Target, peptidase M54 from bacteria (possibly a single domain of it): MAQVFLWWIGAAVASEDLLAAVRSQAEDAFSVGVRCWHGHERPTDSFDPRRLQHSSTSILKWLLETRPRHPGKIVGLTDVDLFIPILTFVYGEAQLGGRAAVVSTARLSSEGGFRPDHALLKDRVVKETVHELGHTFGLIHCPRPTCVMARSVNLVQVDAKDPRLCHDCGIRYAELQEQGRHRDE

Starting design, a 66-residue minibinder: MTEEERREYERRLRREFPVEPGAFEELRKAARKEGFKDAKELLNTQLAGLPPEEKKVFYKYLESLE

A model of the two together, with the target as the first chain:
Amino acid sequence: MAQVFLWWIGAAVASEDLLAAVRSQAEDAFSVGVRCWHGHERPTDSFDPRRLQHSSTSILKWLLETRPRHPGKIVGLTDVDLFIPILTFVYGEAQLGGRAAVVSTARLSSEGGFRPDHALLKDRVVKETVHELGHTFGLIHCPRPTCVMARSVNLVQVDAKDPRLCHDCGIRYAELQEQGRHRDE
Amino acid sequence: MTEEERREYERRLRREFPVEPGAFEELRKAARKEGFKDAKELLNTQLAGLPPEEKKVFYKYLESLE
Repeated sequence: MAQVFLWWIGAAVASEDLLAAVRSQAEDAFSVGVRCWHGHERPTDSFDPRRLQHSSTSILKWLLETRPRHPGKIVGLTDVDLFIPILTFVYGEAQLGGRAAVVSTARLSSEGGFRPDHALLKDRVVKETVHELGHTFGLIHCPRPTCVMARSVNLVQVDAKDPRLCHDCGIRYAELQEQGRHRDE
Repeated sequence: MTEEERREYERRLRREFPVEPGAFEELRKAARKEGFKDAKELLNTQLAGLPPEEKKVFYKYLESLE
């Protein structure tokens, strides 16, 4: 019975509508309880001034060190732009089979100079958060482009996905959960 | 993976992951900052979500740039 904490760690004021949507879809996708954590702490050592971006890897480490005490998972949502060294940006990063993930809204509304479509942004954040949370449960990328676990490197690919596991990933998820139950028992 | 599928994946990697000069130095710096043994350990964690065959192709791609 894994407990997932969802934590808004962005600079702007959290959108309760966004958090509710993410929580609801994550609960549905994985059949787990999701709670919002409202800690005031924020990452302090992730910024790279040359890139004007934040290291997602640094934020993951910070989440693990700062997260609420319990055996569950922590998923950070931020509004700062993320990178890893070999890429120009990432939408998120997660520990495969681990406890932490982070997702950024920064590039999910990057049609850029026009007013953001808040409903579209919400749909995209939901998909990318479910995707990264899936990695923490041990799911790898799926070859089906409509599966939430499909790799997405641009918004067209994000928008093509359903916010749900495909049938095969659902079976794999159930297998991974069964393996985890035995290990914990 | 067929040879045609492998070539298509390599083309996609070059398009979607253009590795600039200095990327390996950045990876080494990041590994030191975040407490990883070396750049390879950090990279392994960042690529862990890829299917095994795609990961294998990706590592060969990165080696070709050294």

The structures and binding effects described here may be plausible, but all are computed and none has been measured.

## Step 1: G49V

Q: Binder Gly49, in a loop, forms a backbone-to-backbone hydrogen bond with target His141. What does G49V do?

A: Predicted affinity is higher, and this becomes the working design. Val49 keeps the bond and packs against target Leu96, His135 and His141, probably filling space that glycine leaves empty.

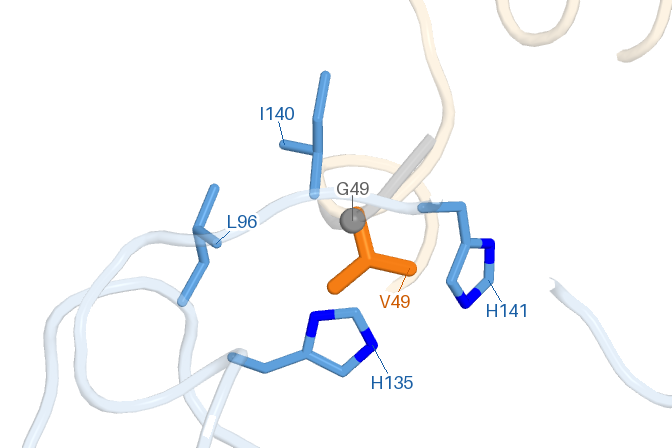
G49V beside target Leu96, His135 and His141, with the old side chain gray, the new one orange and target residues blue. Throughout, dashed lines are the polar contacts of just the one model drawn; only those that persist from model to model count as bonds in the text.

## Step 2: E16I and L27I

Q: In the binder's first two helices, Glu16 rests on target Val153 and Leu27 on target Pro85. How do E16I and L27I fare together?

A: Predicted binding is reduced, so neither stays. Ile16 only grazes target Leu87 and Thr88, while Ile27 meets target Ile86. Binder Glu26 loses its salt bridge to target Arg51, which may contribute, though neither change can be singled out.

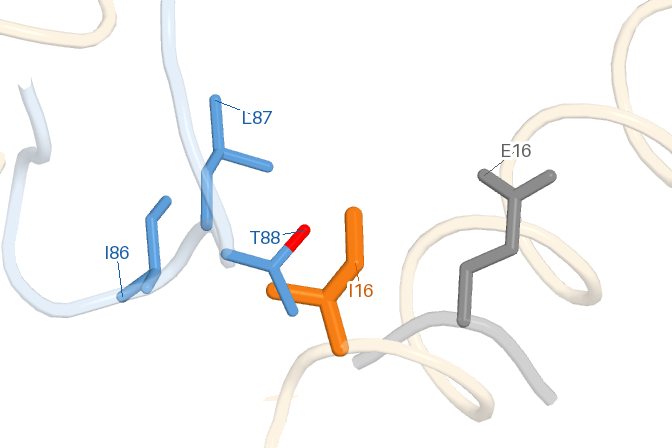
E16I near target Ile86, Leu87 and Thr88, with the old binder laid onto the new pose.

## Step 3: K33M

Q: Lys33, in binder helix 2, forms a salt bridge with target Asp45 and hydrogen bonds to that residue's backbone and to target Ser58. What follows from K33M?

A: The change is predicted to weaken binding and is dropped. Only a backbone hydrogen bond to target Lys61 remains, presumably because methionine lacks the charged amino group behind the other contacts.

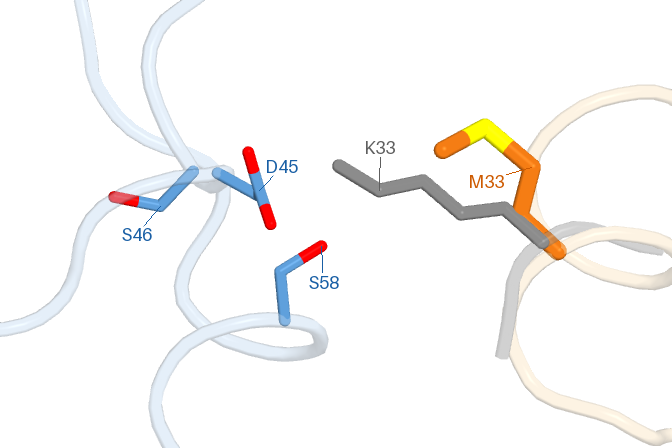
K33M with target Asp45, Ser46 and Ser58.

## Step 4: V49L

Q: Binder Val49 sits against target Leu96, His135 and His141. What is the effect of V49L?

A: Predicted affinity is much lower, and valine stays. The complex no longer has a reliable modelled arrangement. Leucine may reach too far for a space that accommodates glycine or valine.

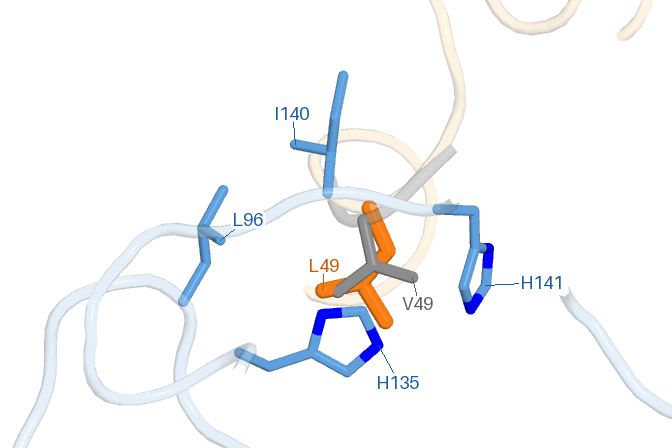
V49L among target Leu96, His135, Ile140 and His141.

## Step 5: E34K

Q: Glu34, in binder helix 2, packs against target Thr57 and Ser58 and hydrogen bonds to the serine. How does E34K affect binding?

A: Predicted binding is greatly reduced, so Glu34 remains. The variant cannot be placed on the target with confidence. Lysine cannot accept a hydrogen bond as glutamate does, and nearby target Lys61 may repel it.

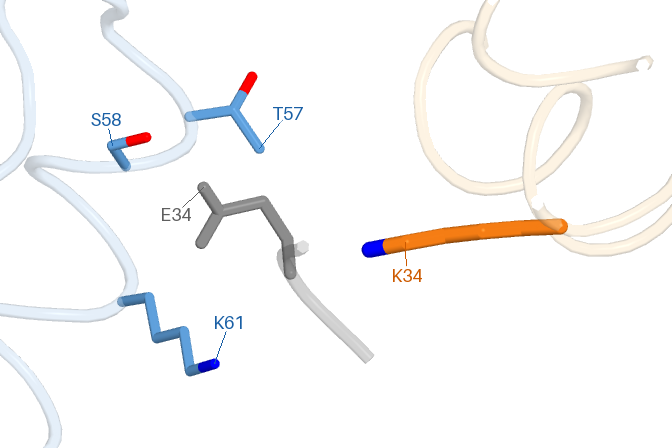
E34K near target Thr57, Ser58 and Lys61, with the variant laid onto the earlier design's pose.

## Step 6: F17L

Q: Binder Phe17, in the loop after helix 1, contacts target Leu87, Arg151 and Val153. What happens with F17L?

A: This is predicted to strengthen binding and joins the working design. Leu17 retains only the Leu87 contact, but binder Pro18 now hydrogen bonds through its backbone to target Thr88 and packs on target Phe89. The smaller side chain probably lets the loop settle closer.

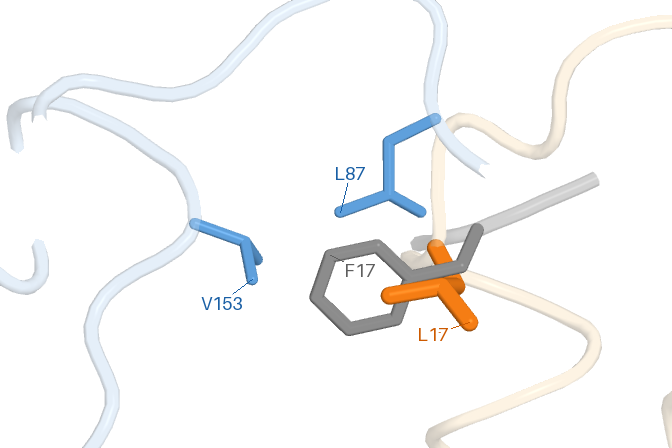
F17L beside target Leu87 and Val153, with the old binder laid onto the new pose.

## Step 7: K33Q

Q: Binder Lys33 still bonds to target Asp45 and Ser58. What does K33Q do?

A: Predicted affinity is far lower, and the change is discarded. Gln33 merely brushes target Lys61, and binder Pro18 loses its hold on target Thr88 and Phe89. Since methionine and glutamine both fall short, the positive charge likely matters here.

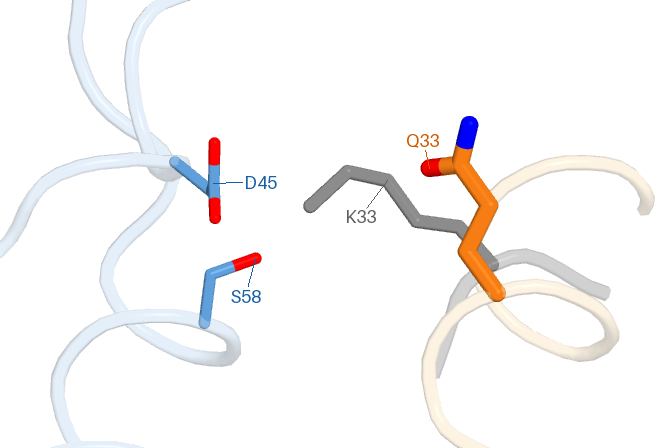
K33Q with target Asp45 and Ser58.

## Step 8: E34L

Q: Binder Glu34 now packs against and hydrogen bonds to target Ser58. How does E34L compare?

A: Predicted binding is reduced, leaving the working design as it is. Leu34 packs on target Thr57 and Ser58 without the hydrogen bond, and binder Pro18 slips off target Phe89. Together with E34K, this suggests that the site prefers a hydrogen-bond acceptor.

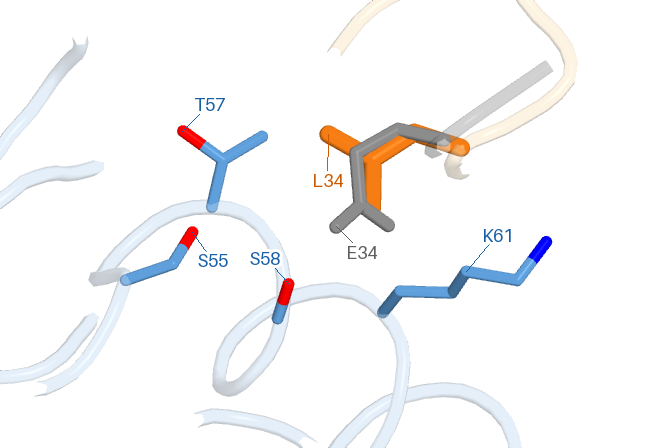
E34L near target Ser55, Thr57, Ser58 and Lys61.

## Step 9: A48P and V49G

Q: Ala48, ending binder helix 3, touches target Leu96. Binder Val49 packs on target His135 and bonds to the backbone of target His141. What comes of A48P with V49G?

A: The pair is predicted to weaken binding sharply and is set aside. No dependable pose emerges. Glycine gives up the packing gained in step 1, and proline may distort the helix end, but their shares cannot be separated.

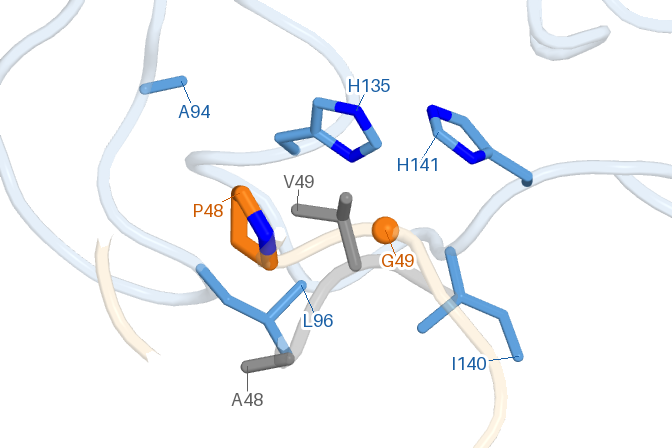
A48P and V49G near target Leu96, His135, Ile140 and His141.

## Step 10: E20Y and V49L

Q: Binder loop residue Glu20 forms a salt bridge with target Arg51, bonds to the backbone of target Ile86 and packs on target Leu87. Binder Val49 contacts target His135 and His141. What do E20Y and V49L do together?

A: Predicted affinity is much lower, and neither is kept. The binder's placement is uncertain. V49L alone had this effect in step 4, so little can be learned about Tyr20, although it cannot form the salt bridge.

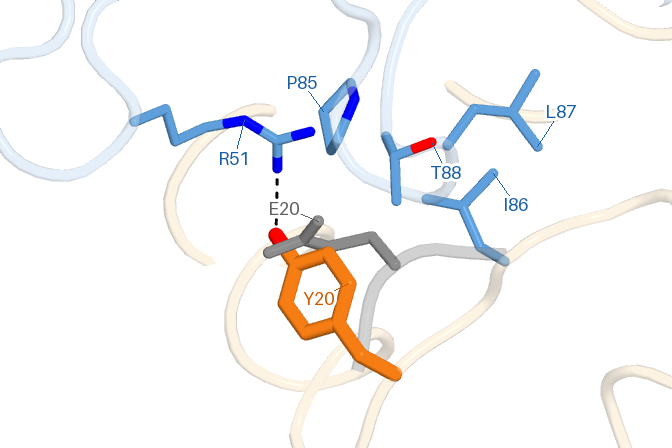
E20Y beside target Arg51, Ile86 and Leu87.

## Step 11: V19M and L50Y

Q: Two binder loop residues make only glancing contact, Val19 with target Ile86, Leu87 and Thr88, and Leu50 with target Ile140 and His141. How do V19M and L50Y fare?

A: Predicted binding is greatly improved, and both enter the working design. Met19 remains marginal, while Tyr50 packs against target His141 and Arg151. That arginine also gains a hydrogen bond from binder Tyr9, packing from binder Leu13 and a salt bridge from binder Glu16. The tyrosine ring at 50 may help position the arginine, though this step does not isolate its effect.

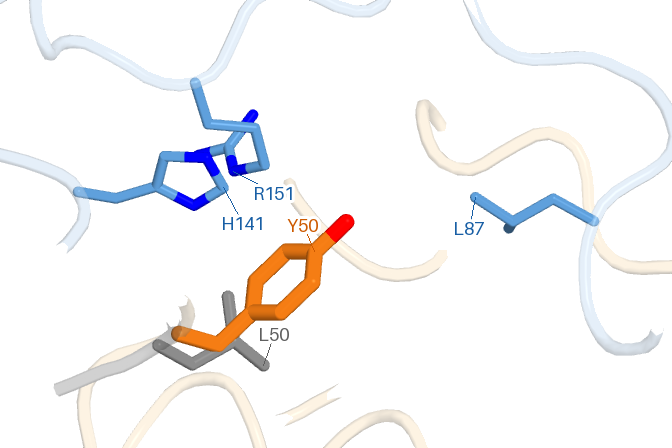
L50Y with target Leu87, His141 and Arg151.

## Step 12: E16N

Q: Binder Glu16 now forms a salt bridge with target Arg151 and a hydrogen bond with target Gln157. What is the effect of E16N?

A: Predicted affinity is far lower, so glutamate stays. Asn16 simply rests on target Val153, and the bonds from binder Tyr9 to target Arg151 and binder Pro18 to target Thr88 disappear. Asparagine is probably too short, and lacks the charge, to stand in for glutamate.

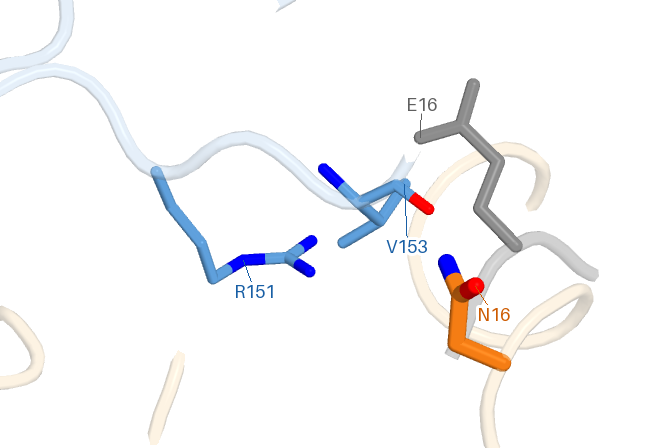
E16N near target Arg151 and Val153, with the old binder laid onto the new pose.

## Step 13: L43F and E54Q

Q: Leu43, in binder helix 3, lightly touches target Ile86. Glu54, in binder helix 4, forms a salt bridge with target Arg151. What follows from L43F with E54Q?

A: Together they are predicted to weaken binding considerably, and both are dropped. Phe43 packs on Ile86, but Gln54 makes no lasting contact, and binder Tyr9 and Leu13 let go of Arg151. The lost charge is a plausible cause, though Phe43 may also contribute.

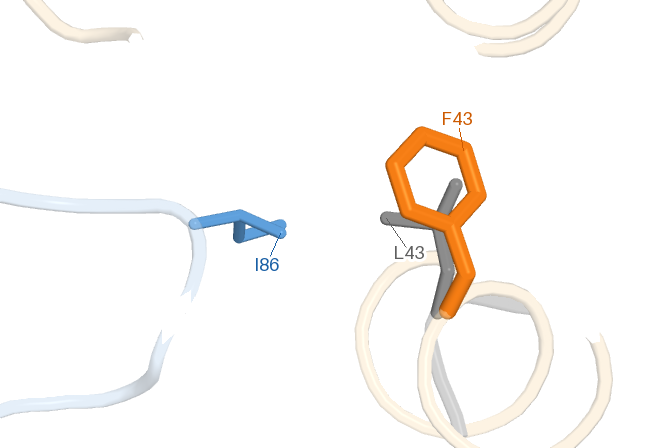
L43F beside target Ile86.

## Step 14: P18R

Q: Binder Pro18 packs against target Leu87, Phe89 and Val153, and its backbone bonds to target Thr88. What does P18R do?

A: Predicted binding is greatly reduced, and proline remains. Arg18 lies against the like-charged target Arg51, which loses its salt bridge with binder Glu20. Proline probably both shapes the loop and suits the nonpolar patch that arginine abandons.

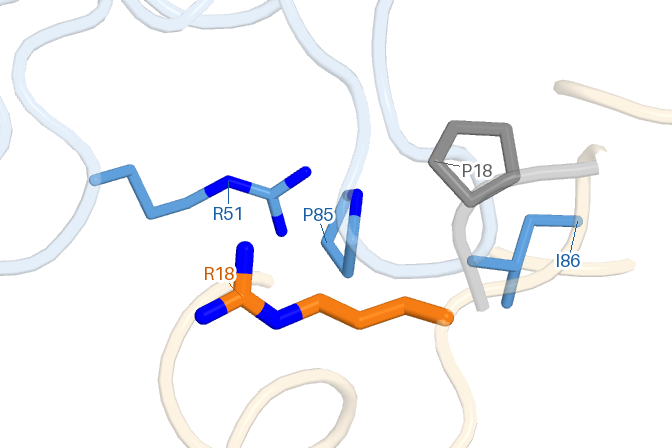
P18R near target Arg51, Pro85 and Ile86, with the old binder laid onto the new pose.

## Step 15: E54I

Q: Binder Glu54 pairs with target Arg151. How does E54I, on its own, affect binding?

A: Predicted affinity is much lower, so the change is not kept. Ile54 finds no stable partner, and binder Tyr9 and Leu13 again lose Arg151. As in step 13, the negative charge appears to support the whole cluster around this arginine.

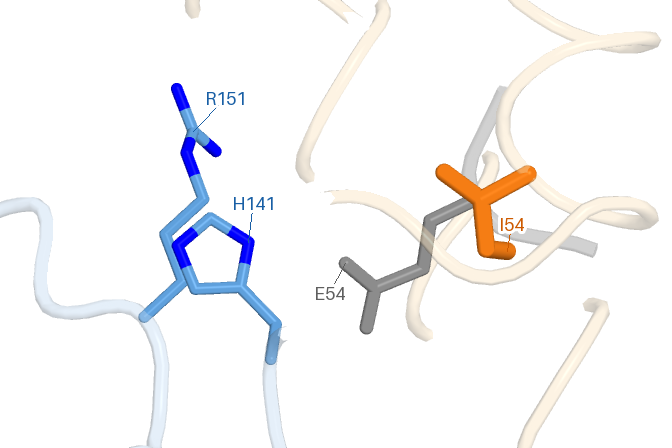
E54I with target His141 and Arg151.

## Step 16: Y50Q

Q: Binder Tyr50 packs against target His141 and Arg151. What happens with Y50Q?

A: This is predicted to weaken binding markedly, and tyrosine stays. Gln50 hydrogen bonds to both residues, yet binder Glu16 loses its salt bridge to Arg151. A broad ring seems to suit these flat side chains better than glutamine's polar tip or the original leucine.

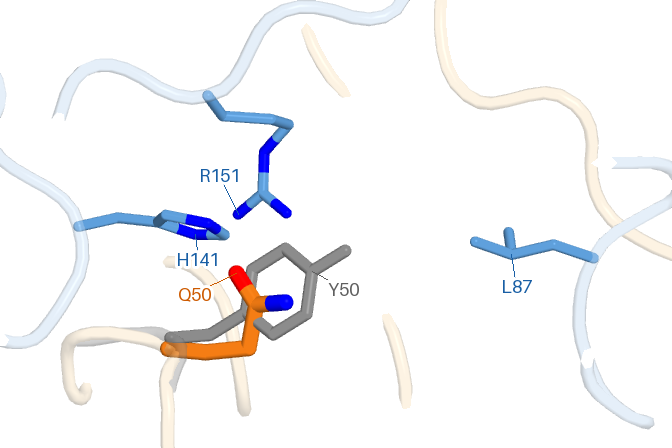
Y50Q with target Leu87, His141 and Arg151.

## Step 17: E20I and Q46W

Q: Binder Glu20 pairs with target Arg51 and contacts target Ile86 and Leu87. Gln46, in binder helix 3, hydrogen bonds to target Thr57 and Glu93 and packs on target Ile84. How do E20I and Q46W fare?

A: Predicted binding is far reduced, and neither is carried forward. Ile20 keeps its backbone bond to Ile86 but loses the salt bridge. Trp46 retains the hydrogen bonds and packs more widely, while binder Tyr9 and Leu13 lose target Arg151. Either the missing charge or the added bulk could be responsible.

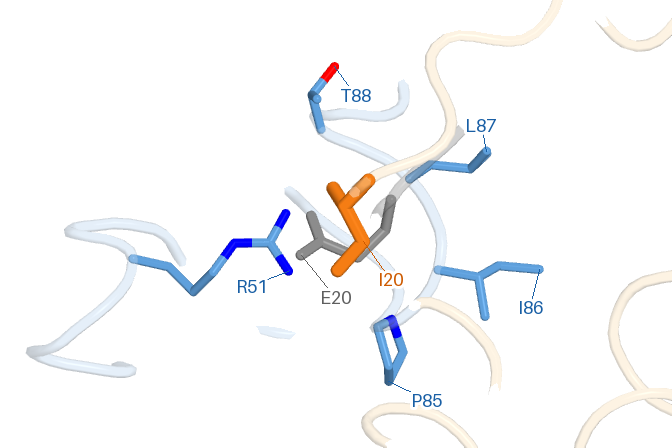
E20I beside target Arg51, Ile86, Leu87 and Thr88.

## The final design

The best design overall comes from step 11 and carries F17L, V19M, G49V and L50Y. Its modelled interface is confident, and its predicted affinity is much higher than the starting design's.

Final sequence: MTEEERREYERRLRRELPMEPGAFEELRKAARKEGFKDAKELLNTQLAVYPPEEKKVFYKYLESLE

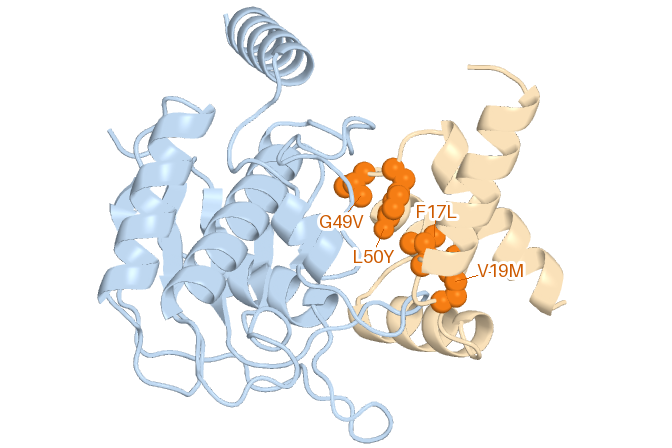
The final complex, with the target pale blue, the binder pale orange and side chains that differ from the start as orange spheres.

## What this target wants

The predictions favor surrounding target Arg151 with acidic side chains at binder positions 16 and 54 and an aromatic ring at 50, supported by Tyr9 and Leu13. At binder position 49 they favor compact, nonpolar valine against target Leu96, His135 and His141.

Along the target loop from Ile84 to Phe89, they favor backbone hydrogen bonds from binder Pro18 and Glu20, with leucine preferred to phenylalanine at binder position 17. Binder Leu27, Phe58 and Leu62 add nonpolar packing there. Binder Glu20 and Glu26 pair with target Arg51, and binder Gln46 bonds to target Thr57 and Glu93, though none of these is tested alone. Near target Asp45 and Ser58, the preference is for lysine at binder position 33 and glutamate at 34.

The predictions argue against neutralizing binder positions 16, 33, 34 or 54, putting positive charge at 18 or 34, or enlarging 49 to leucine. Extra packing or new hydrogen bonds do not make up for a lost salt bridge in any variant tried here.